The target is a cupin domain-containing protein from Paraburkholderia.

Target sequence: MQLLSMTPRIFKSPQPADFSAFSPVPQPVGQPVTQTRSTSESVPAPGMQVGIWEATPGVWHRQVTKREYSYFIEGHCFFTPYDGEPIEIKAGDSVFFPENSLGIWDIREVTRKAYLIMD

Starting minibinder sequence: MSRSERVLRFWRRELERLLPGKGEEFEALLRAGRFEEAYEVALEARPVFPDEAQERLERALEERRRRQ

Modelled complex:
């Protein structure tokens, strides 16, 4: 039996030390190769992942097949579904990705988002 | 616009971005009903695209062929 936390969890604005090291994305498209890092937080809810994610300019194939809700804190990018038109995303925008929303990320400026990924 | 048509537009656009001239070639072959040749043009970008994207292309080409 998993006890749920009864106390709300605050995730403070991240400092550089709160992030993982930058890692290159899988399946990049050309140059530059996007580097990503994240804070990745544990939450007391099975099947949920939250965190702050940051990506440098570049193009690659989105790897997340789970549902995702993300709020874009800063930056400028496009997401192009494999069966759709480019979706322009700027700071202040939110995006909901249904399950299996695969396509291409095109990061134009260093981009940061707060994400919630759900089974 | 049908899902198949959206997939083909995606490939035309991304091929042109990666390999200048190849998106136009892909589109011209599609309009000519030369679907096997259009697929071969798309395969020039195969190392960059995952299997899921390629499978969607294959289905879209087959659907277009059946409707001509």
């Amino acid at each position: 039996m998993q006890l749920l936390s009864m106390t709300p969890r605050i995730f403070k604005s991240p400092q550089p030390a709160d992030f993982s090291a930058f890692s290159p994305v899988p399946q990049p498209v050309g140059q530059p190769v996007t580097q990503t890092r994240s804070t990745s937080e544990s939450v007391p809810a099975p099947g949920m992942q939250v965190g702050i994610w940051e990506a440098t300019p570049g193009v690659w194939h989105r790897q997340v097949t789970k549902r995702e809700y993300s709020y874009f804190i800063e930056g400028h990018c496009f997401f192009t579904p494999y069966d759709g038109e480019p979706i322009e995303i700027k700071a202040g925008d939110s995006v909901f990705f249904p399950e299996n929303s695969l396509g291409i990320w095109d990061i134009r400026e260093v981009t940061r988002k707060a994400y919630l990924i759900m089974d | 616009m049908s899902r198949s048509e959206r997939v083909l537009r995606f490939w035309r656009r991304e091929l042109e971005r990666l390999l200048p001239g190849k998106g136009e070639e892909f589109e011209a072959l599609l309009r000519a009903g030369r679907f096997e040749e259009a697929y071969e043009v798309a395969l020039e970008a195969r190392p960059v695209f995952p299997d899921e994207a390629q499978e969607r292309l294959e289905r879209a080409l087959e659907e277009r062929r059946r409707r001509q």

All structures and binding changes described here are computational predictions, not experimental observations.

The R13E mutant shows poorer predicted binding than the starting design. The replacement turns a positive side chain in the binder's first helix into a negative one. Neither design settles into a reliable position on the target, so contacts cannot explain the difference. The starting design remains the running best.

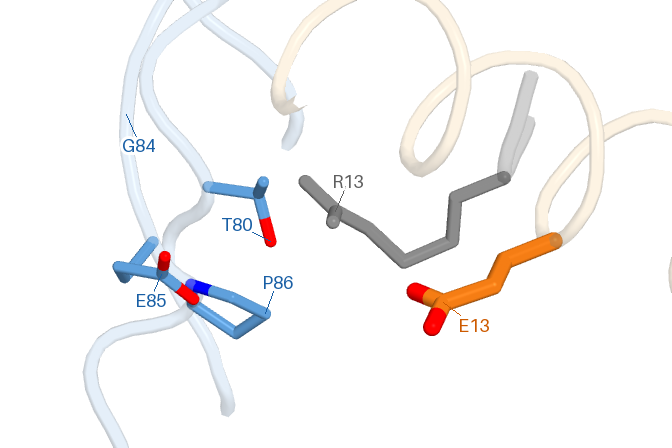
R13E near target Thr80, Gly84, Glu85 and Pro86, with the old side chain in gray, the new one in orange and target residues in blue. Here and below, any dashes link polar atoms that lie close in one sampled model; some don't hold up in repeat predictions, and the text doesn't count them.

With V48F and P50A together, predicted binding worsens. Both sit in a binder loop, where one adds an aromatic ring and the other removes proline's backbone constraint. There is still no dependable binding arrangement to interpret, and both are dropped.

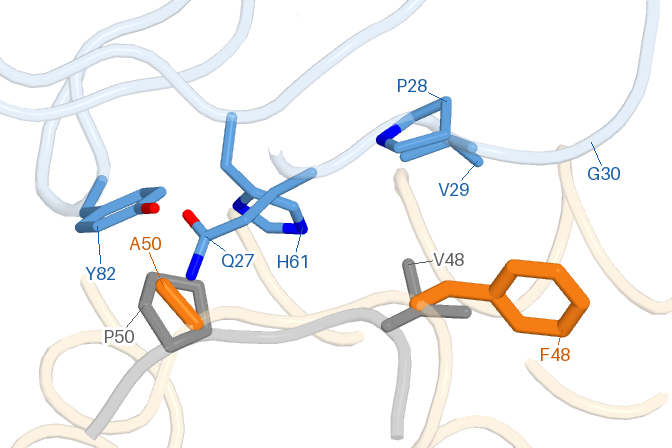
V48F and P50A near target Gln27, Pro28, Val29, Gly30, His61 and Tyr82.

If we introduce E14W, we see tighter predicted binding. The design with Glu14 had no well-defined placement, but now Trp14, in the first helix, rests against the target's Val29, Val59 and Ile104. These hydrophobic side chains suit a broad indole ring much better than a charged carboxylate, so the tryptophan probably acts as an anchor. This mutant becomes the running best.

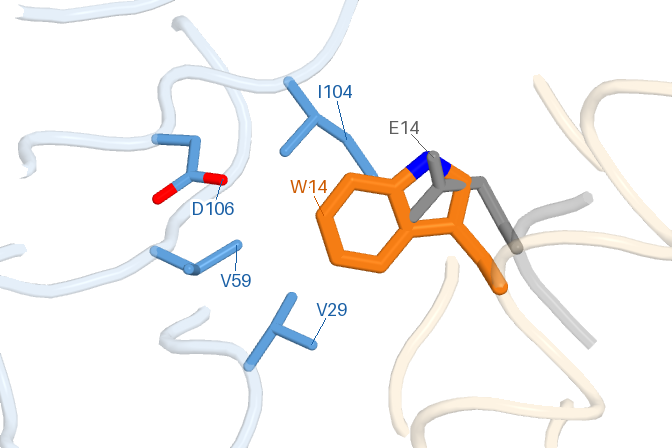
E14W with target Val29, Val59, Ile104 and Asp106.

The next mutant, R13V with R17Q, is predicted to be strongly affinity-reducing. In the running best, Arg13 forms a salt bridge with target Glu85 and lies against Pro86. Arg17 pairs with target Asp106, though it also sits near the like-charged Arg108. With both arginines gone, the binder has no clear placement. Losing the charge pairs is a likely cause, but we cannot divide the blame between them.

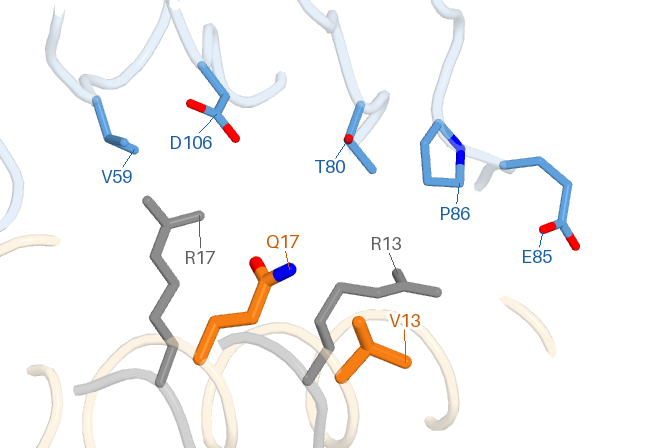
R13V and R17Q with target Val59, Thr80, Glu85, Pro86 and Asp106.

Modeling suggests that, with F49M and R56K, the binder loses much of its affinity for the target. Before the replacements, Phe49 in the loop touches target His61, and Arg56 in the fourth helix leans on target Tyr82. Afterward, the complex is poorly defined. Methionine stays hydrophobic and lysine stays positive, but each lacks the flat group of its predecessor, so shape may matter at either site.

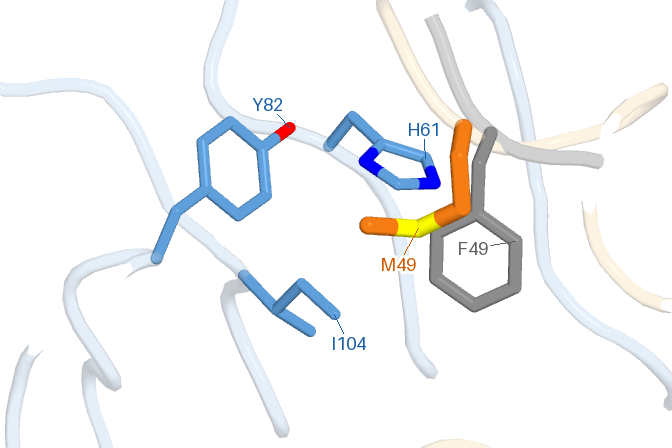
F49M with target His61, Tyr82 and Ile104.

F49T alone renders the binder far less potent at binding in the prediction. A small, polar threonine replaces the ring that met target His61, and the binder again fails to find a convincing position. The phenylalanine could matter through that contact or by supporting the shape of its own loop. The E14W design stays the running best.

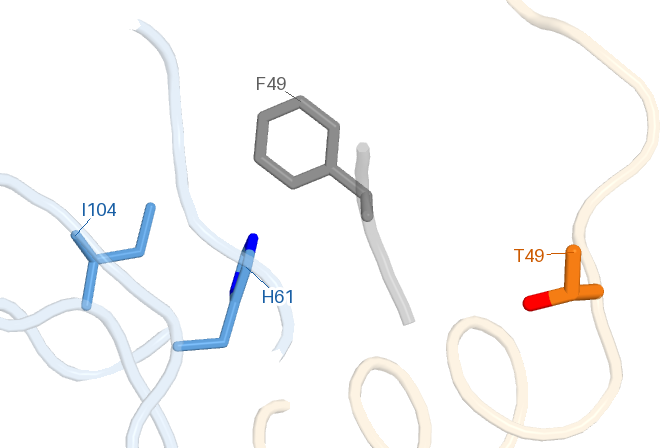
F49T laid onto the earlier design's pose, beside target His61 and Ile104.

The V48L mutant shows much better predicted binding. Like valine, Leu48 sits against target Val29 and makes a backbone hydrogen bond to target His61. What changes is next door, where the binder's Phe49 now also reaches target Ile104. The longer leucine may seat the loop more snugly on this hydrophobic patch. The running best now carries E14W and V48L.

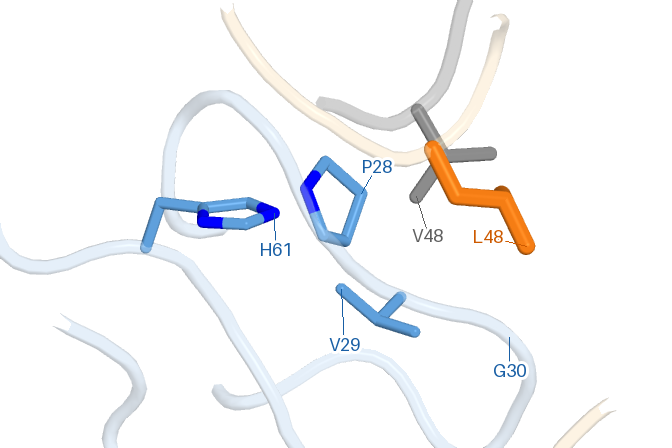
V48L with target Pro28, Val29, Gly30 and His61.

Predicted binding with S4A and F49T worsens sharply. Ser4, in the first helix, has no lasting contact with the target, whereas Phe49 touches both His61 and Ile104. The mutant has no reliable placement. Since F49T was damaging by itself, it is the likelier culprit, and the effect of S4A remains unknown.

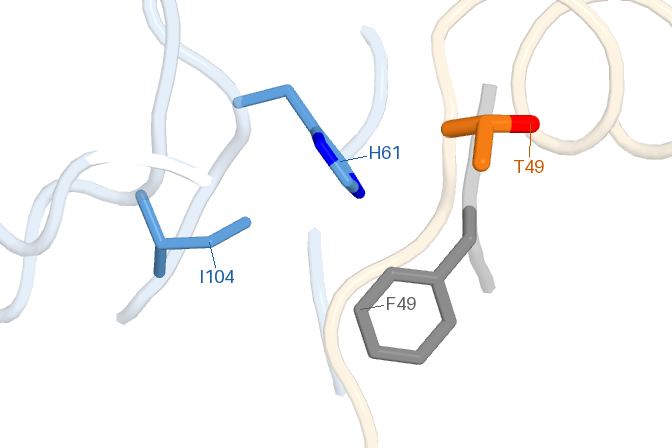
F49T with target His61 and Ile104.

Introduce E52Y, and the prediction is looser binding. Glu52, in the fourth helix, lies against target Leu102. Tyrosine keeps that contact and adds one with target Tyr82, so the contacts do not explain the decline. Touching more of the target is no guarantee of a better design, and Glu52 stays.

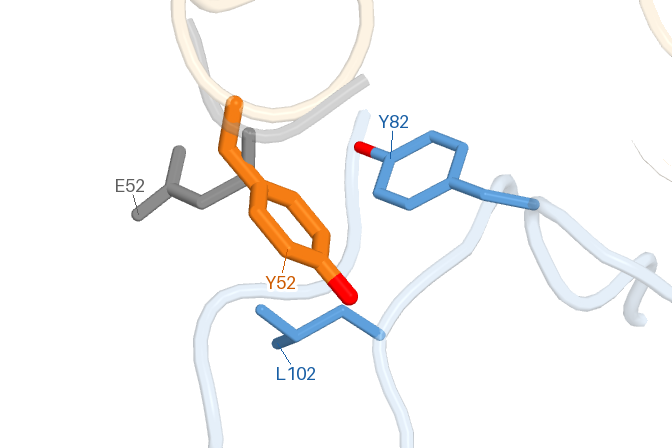
E52Y with target Tyr82 and Leu102.

The mutant combining P47E and P50M is classed as affinity-enhancing in the prediction. Pro47 had no consistent target contact, but Glu47 lies against Val29, hydrogen-bonds to the backbone of Gly30 and makes a backbone hydrogen bond to His61. Where Pro50 touched target His61 and Tyr82, Met50 touches Gln27 and His61.

The neighbors give something up: Leu48 loses its backbone bond to His61, and Phe49 leaves both His61 and Ile104. Removing the prolines plausibly lets the loop rearrange, since it relaxes the backbone and frees amide groups for hydrogen bonding. Neither replacement is tested alone, so they share the credit, and both join E14W and V48L in the running best.

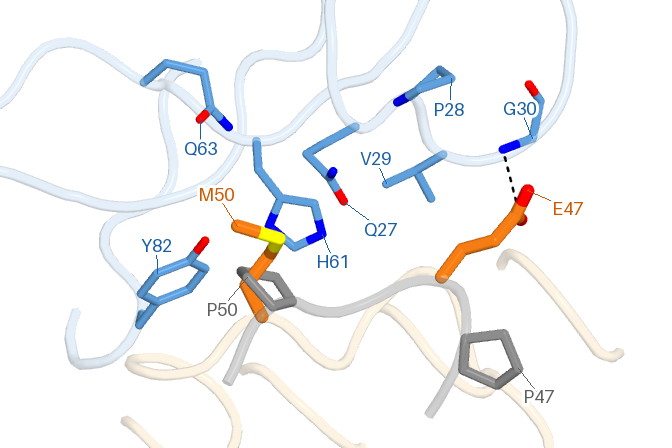
P47E and P50M with target Gln27, Pro28, Val29, Gly30, His61, Gln63 and Tyr82.

Modeling indicates a large loss of affinity upon E52Y and R59A. In the running best, Glu52 now touches target Tyr82 as well as Leu102, while Arg59, further along the fourth helix, makes no regular contact. The mutant's position on the target becomes uncertain. Tyrosine may be a poor fit at position 52, as its earlier result suggests, but R59A could also contribute.

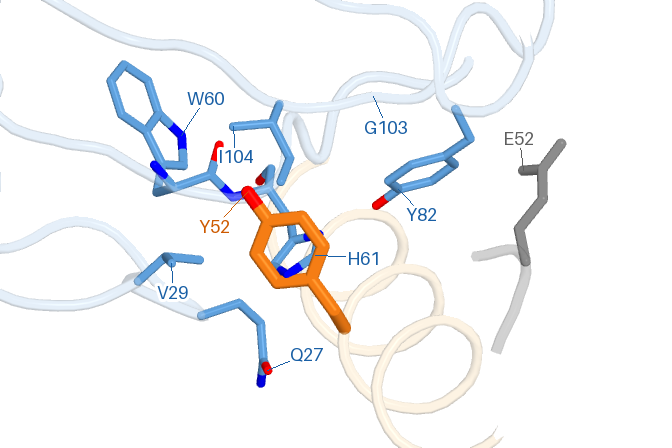
E52Y laid onto the earlier design's pose, near target Gln27, Val29, Trp60, His61, Tyr82, Gly103 and Ile104.

R13L is expected to make the binder much less potent at binding the target. Arg13's salt bridge to target Glu85 and its contact with Pro86 both disappear, and leucine finds no stable partner. Over in the loop, Glu47 also loses its contact with target Val29 and its backbone bond to His61. The arginine may therefore help position the whole binder.

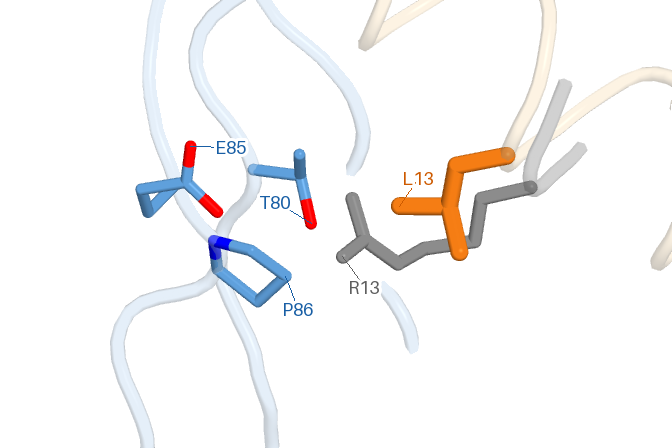
R13L with target Thr80, Glu85 and Pro86.

The mutant with E40R and E52Y shows far poorer predicted binding. Glu40, in the third helix, does not consistently touch the target, while Glu52 meets Tyr82 and Leu102. With both replaced, no clear binding arrangement emerges. Suspicion again falls on the tyrosine, although reversing the charge at position 40 might disturb the binder itself.

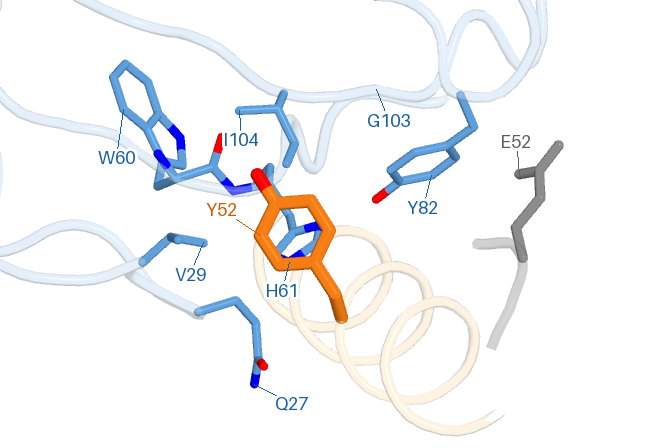
E52Y laid onto the earlier design's pose, near target Gln27, Val29, Trp60, His61, Tyr82, Gly103 and Ile104.

With R13V alone, predicted binding deteriorates greatly. Valine keeps neither the salt bridge to target Glu85 nor the contact with Pro86. Glutamate, leucine and valine have all fared worse than arginine here, which suggests that this acidic stretch of the target calls for a long, positively charged side chain.

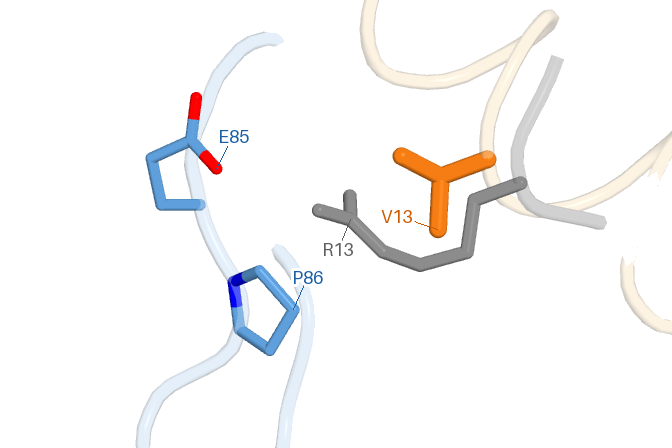
R13V with target Glu85 and Pro86.

If we bring in F49T and Q54F, we see much looser predicted binding. In the running best, neither Phe49 nor Gln54, in the fourth helix, keeps up a contact with the target, yet the mutant loses its defined placement. Lost contacts cannot account for this, and the pairing hides whatever Q54F does individually.

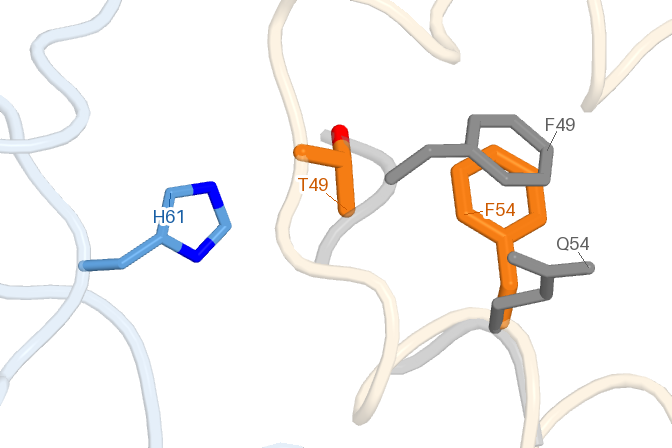
F49T and Q54F with target His61.

F49T by itself, applied to the same running best, is classed as strongly affinity-reducing in the model. The binder again has no dependable position, even though Phe49 had no persistent target contact to lose. Every mutant that replaces this residue fares much worse, so its ring may hold the loop or the binder's core in the shape the interface needs.

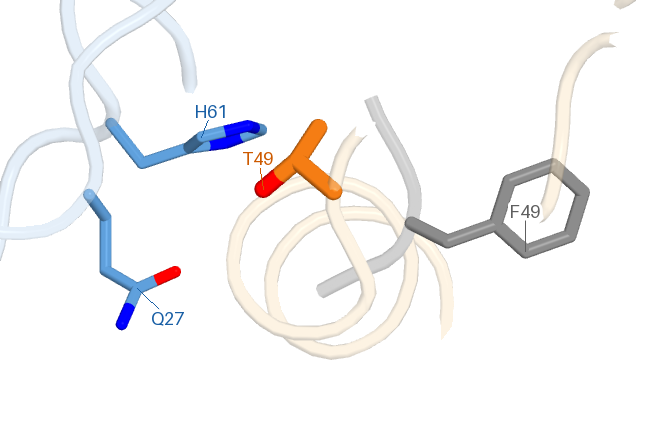
F49T laid onto the earlier design's pose, beside target Gln27 and His61.

The best design overall carries E14W, P47E, V48L and P50M. It is predicted to bind far better than the starting design, and its modeled interface is well defined.

Its sequence: MSRSERVLRFWRRWLERLLPGKGEEFEALLRAGRFEEAYEVALEARELFMDEAQERLERALEERRRRQ

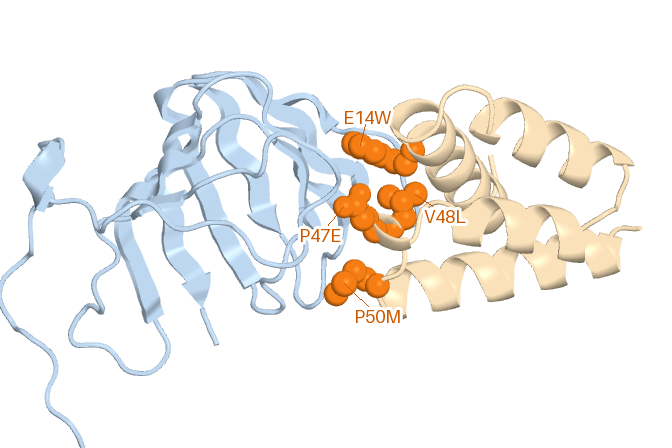
The final complex, with the target in pale blue, the binder in pale orange and the side chains that differ from the start as orange spheres.

For this target, the predictions favor a hydrophobic center flanked by positive charges. The binder's first helix supplies a large aromatic at position 14, where tryptophan meets target Val59, Ile104 and Asp106. Beside it, Phe10 covers target Thr80, Pro81, Tyr82 and Ile104, and Leu18 touches Val29. Arginines answer the surrounding acids: binder Arg3 and Arg56 pair with Asp83, Arg9 and Arg13 with Glu85, and Arg17 with Asp106. Of these arginines, only Arg13 is tested alone, so its case is the strongest.

In the loop, the predictions prefer leucine to valine at position 48, and the pair Glu47 and Met50 to the original prolines. That pair engages target Gln27, Val29, Gly30 and His61 through packing and hydrogen bonds. In the fourth helix, Glu52, Ala53 and Arg56 gather around target Tyr82, with Glu52 also reaching Leu102.

The predictions argue against acidic or aliphatic replacements for Arg13, against tyrosine at position 52, and against giving up Phe49, which seems to matter even when it does not touch the target.